The target was a ferredoxin from Emticicia, with the sequence: MIPQKYQACIDACADCIVACKDASTEDLKEDDIEMMARSIKLDHDCAAVCILAMQSMASDSELVKQICKLCVEVCTICAEECDKYDYMEQCKICSEACRKCAIECAKM

The starting binder was a 79-residue minibinder: NKLSDSEVTSLLVQLGQKAVSFANDPSIDPDEAEKILKEFKAIAESFVKQGREADLASALIELLEEIRKIIKRRKEAQQ

Predicted complex (target, then binder):
Amino acid sequence: MIPQKYQACIDACADCIVACKDASTEDLKEDDIEMMARSIKLDHDCAAVCILAMQSMASDSELVKQICKLCVEVCTICAEECDKYDYMEQCKICSEACRKCAIECAKM
Amino acid sequence: NKLSDSEVTSLLVQLGQKAVSFANDPSIDPDEAEKILKEFKAIAESFVKQGREADLASALIELLEEIRKIIKRRKEAQQ
């Protein structure tokens, strides 16, 4: 059984994964892929660490705190990169989701 | 030649993913896992010293130390 204390963080990680996937997909449609390369890479890394955090919370791992701390750092880096492109709807959404996820992960 | 900041971020995330896999797989040789975790820690410490992605690298170091404790407990339980 997943402790109730994880539910908000799990939901935020799930939203962040979706937002990062959507952002990277839309970024690949841009004519200047080289401009978006750092953002695409960070979206992938952020989704990966959010998956790791969700898995640790789902299993009530003794590593939840440390993995969530890693997640805070990666999500913060990703959000800062997405802010550079906040005129693109998918990047604005991704930045907001990453920051919300970092806030929830920091509570763990 | 040199890794970009995003390549450093990706490397640190990959090291974290691999280290967690050691914690989740009790069949891993604990002596071999400890050797590899020490190498991961040295890599992360190098980036802290360089001031490159230092907050992320520091978080990884903390994770690696907790995993090392898990591996050590597992080794002691097998003796």

The site was largely helical. On the target, Leu42, Leu52, Leu63, Ile67, Leu70, Val74 and Ile77 formed a nonpolar surface, accompanied by Arg38, Lys41, Asp45, Glu62, Gln66, Lys69 and Glu73. The binder faced it with helices 1 and 3.

All structures and outcomes here were computed, not measured. Each mutant was built from and compared with the parent, meaning the best design up to that point.

Following the binder edits Leu56→Ile and Leu63→Arg, the complex showed greatly impaired predicted binding. In the parent, binder Leu56 lay against target Leu70, Glu73, Val74 and Ile77, and binder Leu63 against target Leu63, Gln66 and Ile67. The mutant could not be placed reliably on the target. Burying arginine's charge among nonpolar groups was a plausible cause, though isoleucine's branching may also have mattered.

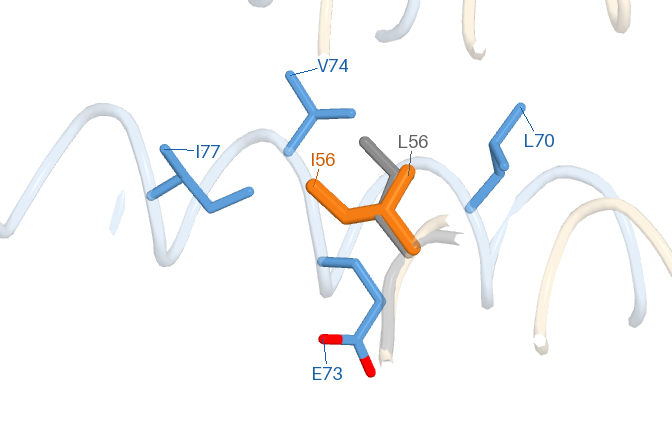
Binder Leu56→Ile, laid onto the parent's pose near target Leu70, Glu73, Val74 and Ile77, with the old side chain gray, the new one orange and target residues blue. Throughout, dashed lines are the polar contacts of just the one model drawn; the text goes by what most predictions agree on, which may be fewer bonds.

When Thr9→Val and Leu56→Ala were introduced, the modelled complex was tighter. Binder Thr9 had rested on target Leu42; valine also reached Asp45, Val74 and Ile77. Binder Ala56 only grazed the patch that leucine had covered, while binder Ser10 added a backbone hydrogen bond to its existing link with target Asp45. Replacing a hydroxyl with a methyl suited this greasy surface, and the smaller alanine may have let helix 1 settle closer. This mutant became the parent.

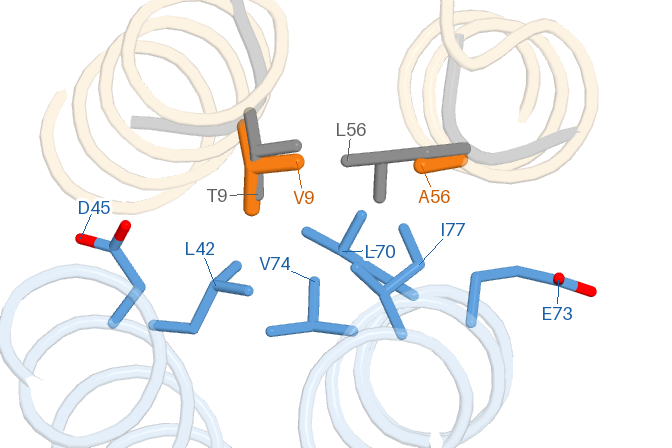
Binder Thr9→Val and Leu56→Ala with target Leu42, Asp45, Leu70, Glu73, Val74 and Ile77.

Predicted binding with Glu62→Arg and Arg73→Gly worsened. Binder Glu62 had formed a salt bridge with target Lys69, and binder Arg73 another with target Glu62. Now arginine put a positive charge beside the lysine, and glycine made no lasting contact. Losing both charge pairs probably explained the decline, and glycine may also have loosened the helix.

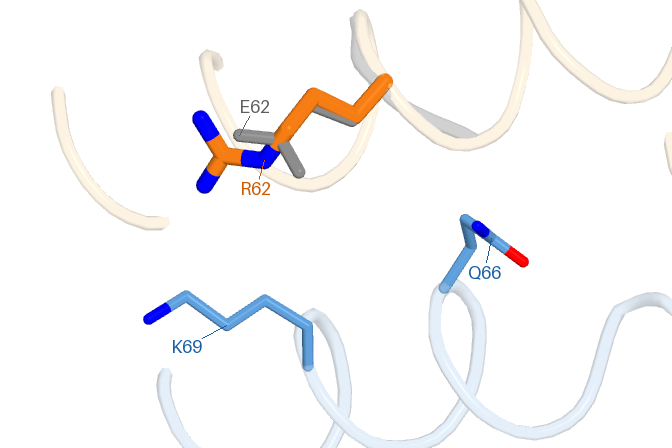
Binder Glu62→Arg beside target Gln66 and Lys69.

On the matter of Ile28→Val and Ile71→Met, predicted binding improved. Neither the binder's loop position 28 nor its helix 3 position 71 touched the target consistently, before or after, so contacts did not explain the gain. Both edits were carried forward.

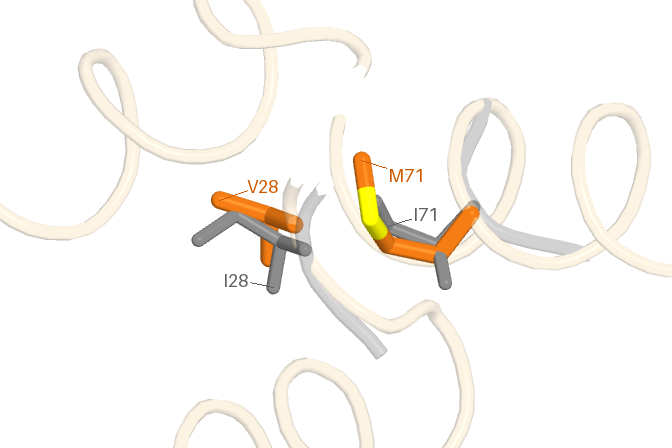
Binder Ile28→Val and Ile71→Met, with no target residue close enough to draw.

The edits Ser6→Lys and Val20→Ala were predicted to destabilize the complex. Binder Ser6 had lightly brushed target Arg38, Lys41, Leu42 and Asp45; lysine brushed only the two basic residues, unfavorable company for its charge. Binder Val20 had sat against target Leu52 and Ile67, whereas alanine just reached Leu52. Repulsion, lost nonpolar contact or both could have been responsible.

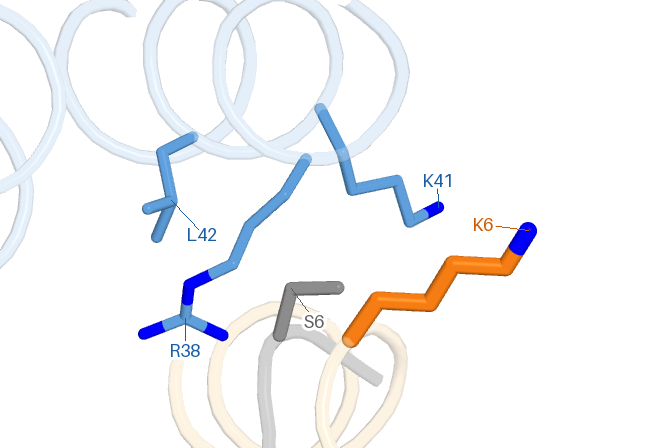
Binder Ser6→Lys near target Arg38, Lys41 and Leu42.

Following Glu7→Gln and Gly16→His, predicted binding was severely impaired. Binder position 7 kept its faint contact with target Lys41 but lost the complementary charge. Binder Gly16 had skimmed target Leu52, and histidine instead pressed against Ile67 and Leu70. Elsewhere, binder Val13, Glu62 and Leu63 lost their packing against target Val74, Lys69 and Ile67, respectively. The polar ring may have wedged the surfaces apart.

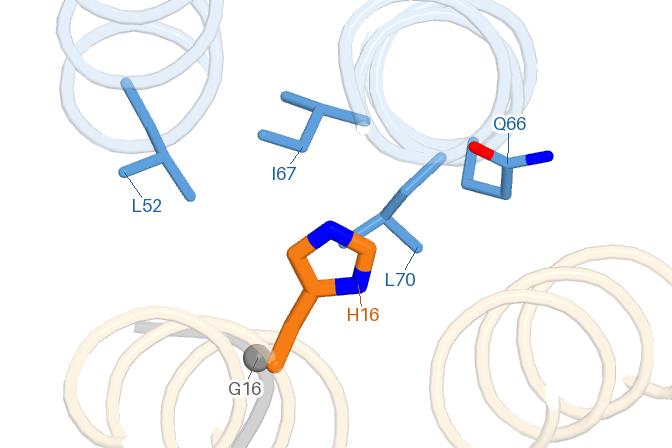
Binder Gly16→His among target Leu52, Gln66, Ile67 and Leu70.

When Ser10→Lys and Ala56→Leu were introduced, the complex was predicted to be much weaker. No dependable binding arrangement emerged. In the parent, binder Ser10 hydrogen-bonded to target Asp45, and binder Ala56 sat lightly by target Leu70, Glu73 and Ile77. Because the starting design had accommodated Leu56, suspicion fell more on the long lysine, despite a charge that might have suited aspartate. These edits were not tested separately, however.

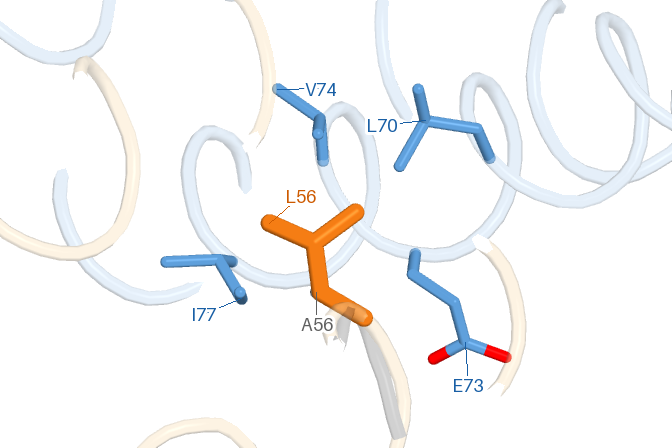
Binder Ala56→Leu, laid onto the parent's pose near target Leu70, Glu73, Val74 and Ile77.

Computed binding with Val9→Gln and Ala56→Arg worsened sharply. Binder Gln9 only grazed target Leu42, Asp45, Val74 and Ile77, where valine had fitted closely. Binder Arg56 reached across target Glu73, Val74 and Ile77 without forming a salt bridge. Binder Val13 shifted from target Val74 to Asp45, binder Ser10 lost its backbone hydrogen bond, and binder Ala59 lost its packing with target Lys69. Long polar side chains seemed poorly suited to this mostly nonpolar patch.

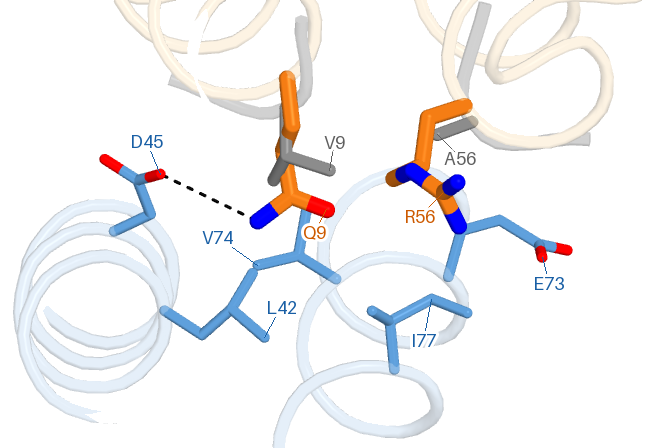
Binder Val9→Gln and Ala56→Arg with target Leu42, Asp45, Glu73, Val74 and Ile77.

As for Val13→Phe and Ala59→Val, predicted binding suffered heavily. Binder Val13 had nestled against target Val74, and binder Ala59 against target Lys69 and Leu70, but the mutant's placement was too uncertain to read new contacts. Both edits added bulk where the proteins already met, which suggested crowding at one or both positions.

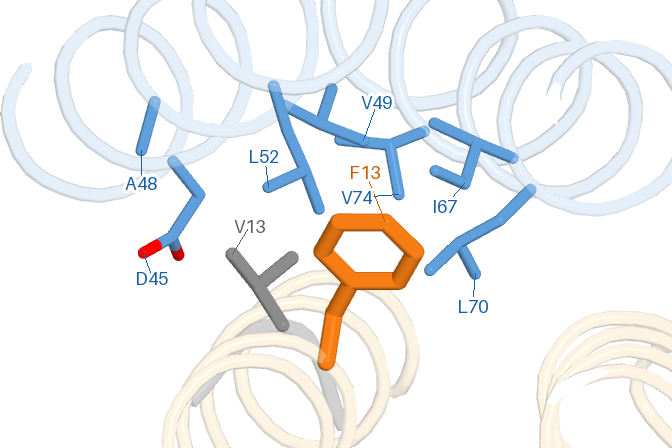
Binder Val13→Phe, laid onto the parent's pose among target Asp45, Ala48, Val49, Leu52, Ile67, Leu70 and Val74.

The computed outcome of Ala59→Tyr and Glu66→Tyr was a strongly destabilized complex. Binder Tyr59 kept alanine's contacts with target Lys69 and Leu70 and added Glu73. Binder Tyr66 kept glutamate's contact with target Gln66 and added the target's Glu62 and Leu63. Touching more residues evidently did not mean fitting better: the large rings may have held helix 3 at a poorer angle.

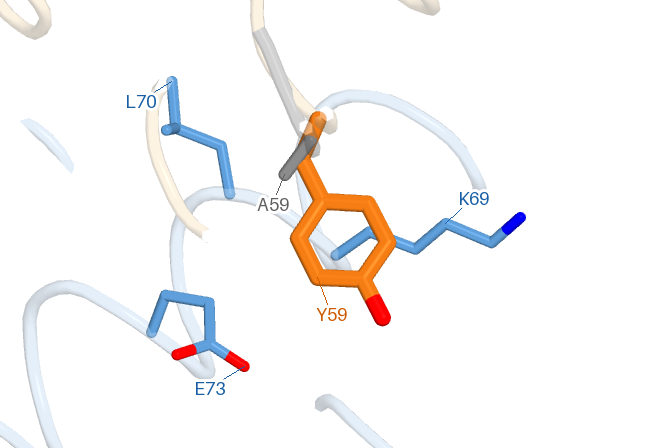
Binder Ala59→Tyr beside target Lys69, Leu70 and Glu73.

Following Val8→Ile and Val9→Ile, the complex showed improved predicted binding. Binder position 8 made no persistent target contact with either side chain. Binder Ile9 retained target Leu42, Val74 and Ile77 but gave up Asp45, and binder Ser10 lost its backbone hydrogen bond. The extra carbon may have filled the nonpolar patch better, although the contacts did not establish this. This mutant became the parent.

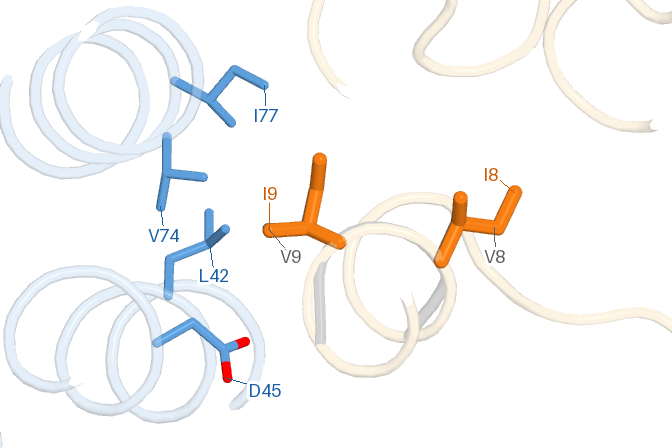
Binder Val8→Ile and Val9→Ile with target Leu42, Asp45, Val74 and Ile77.

When Ile67→Ala and Arg73→Lys were introduced, the modelled complex was weaker. Binder Lys73 preserved the salt bridge to target Glu62, but binder Ala67 scarcely reached target Leu63, which isoleucine had covered. Lost nonpolar contact was the more visible explanation, though lysine could also have been a poorer partner than arginine.

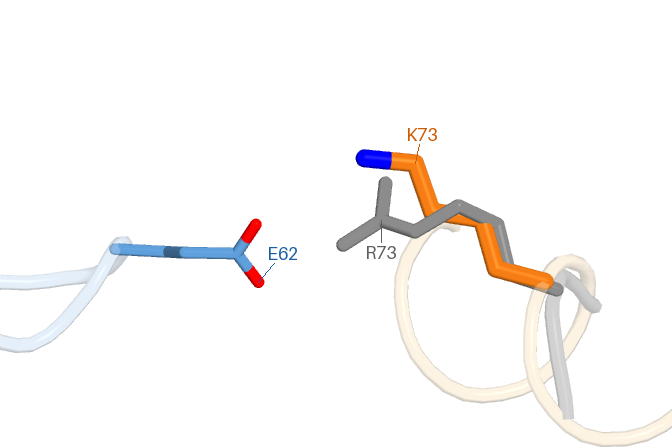
Binder Arg73→Lys beside target Glu62.

Predicted binding with Asp55→Asn and Ile67→Val held about steady. Binder Asn55 still lay against target Glu73, now without a like charge, and binder Val67 still covered target Leu63. Binder Val13 and Glu62 lost their packing against target Val74 and Lys69, respectively. Either these changes mattered little or they offset one another, and the parent was retained.

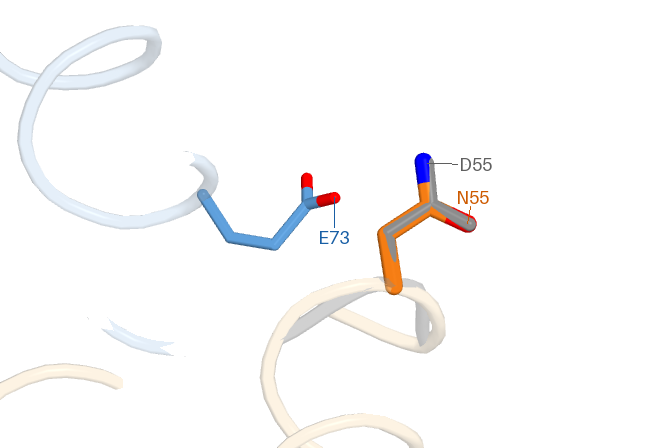
Binder Asp55→Asn beside target Glu73.

With Ala56→Asn and Ile67→Phe, computed binding suffered badly. Binder Asn56 brought a polar amide into loose contact with target Leu70, Glu73, Val74 and Ile77. Binder Phe67, despite its size, met target Leu63 less well than isoleucine had. Binder Glu66 picked up contact with that leucine, while binder Ile9 and Val13 both lost their hold on target Val74, suggesting that the interface had shifted.

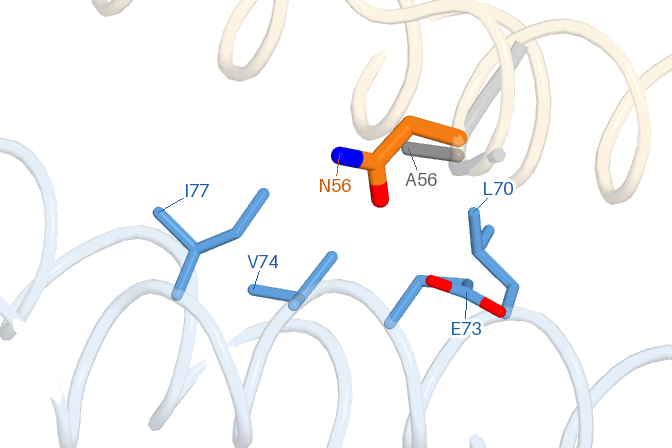
Binder Ala56→Asn near target Leu70, Glu73, Val74 and Ile77.

The pair Ser10→Tyr and Ile67→Tyr was predicted to destabilize the complex greatly. Binder Tyr10 lay against target Asp45 and hydrogen-bonded through its backbone, replacing serine's side-chain bond. Binder Tyr67 remained on target Leu63. Helix 1 gained contacts with target Lys41, Asp45 and Val49, but the salt bridge from binder Glu7 to target Lys41 disappeared. Accommodating the rings may have cost more than the new contacts returned.

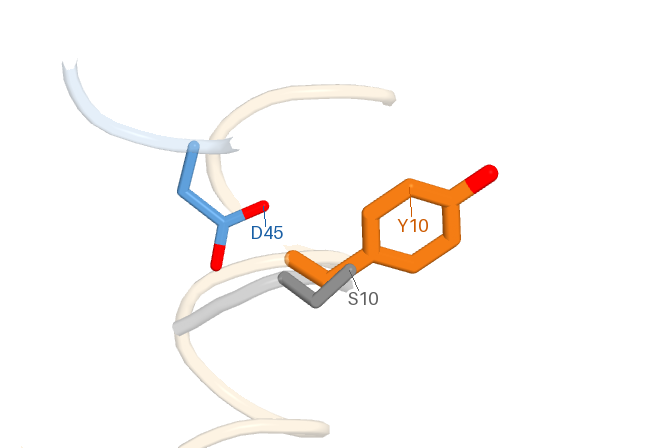
Binder Ser10→Tyr beside target Asp45.

Following Ile9→Val and Asp55→Asn, predicted binding was essentially unchanged. Binder Val9 kept target Leu42, Val74 and Ile77 and regained Asp45, and the backbone hydrogen bond of binder Ser10 returned. Binder Asn55 again removed the like charge beside target Glu73 without a net gain. Valine and isoleucine thus appeared comparable at position 9, and the parent stayed.

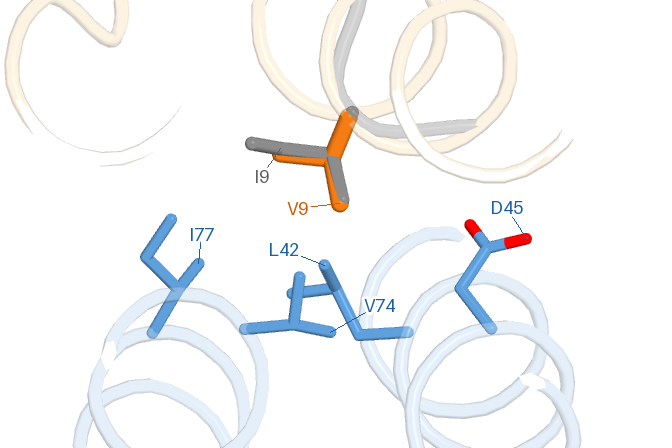
Binder Ile9→Val with target Leu42, Asp45, Val74 and Ile77.

The best design overall carried Val8→Ile, Thr9→Ile, Ile28→Val, Leu56→Ala and Ile71→Met. It had a confidently modelled interface and far better predicted binding than the start.

Its sequence was: NKLSDSEIISLLVQLGQKAVSFANDPSVDPDEAEKILKEFKAIAESFVKQGREADAASALIELLEEIRKIMKRRKEAQQ

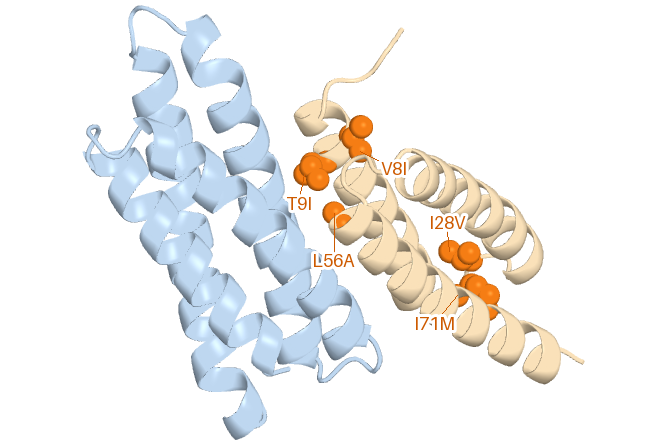
The whole final complex, with the target pale blue, the binder pale orange and side chains that differ from the start as orange spheres.

Because edits always came in pairs, single-position preferences remained inferences. Overall, the predictions favored compact aliphatic side chains over the target's nonpolar surface. On binder helix 1, that meant isoleucine or valine at 9 against target Leu42, Val74 and Ile77, valine at 13 against target Val74, and valine at 20 against target Leu52 and Ile67. On helix 3, it meant leucine at 63 against target Leu63 and Ile67, and isoleucine or valine at 67 against target Leu63. Small residues were favored at binder positions 16, 56 and 59.

Around this core, the predictions favored keeping binder Ser10 for target Asp45, binder Glu7 for target Lys41, binder Glu62 for target Lys69 and binder Arg73 for target Glu62. Neutralizing binder Asp55 brought no evident benefit. They argued against aromatic rings in close-fitting positions, long polar or charged side chains over the nonpolar surface, positive charges beside the target's basic residues, and trimming binder position 20 or 67 to alanine.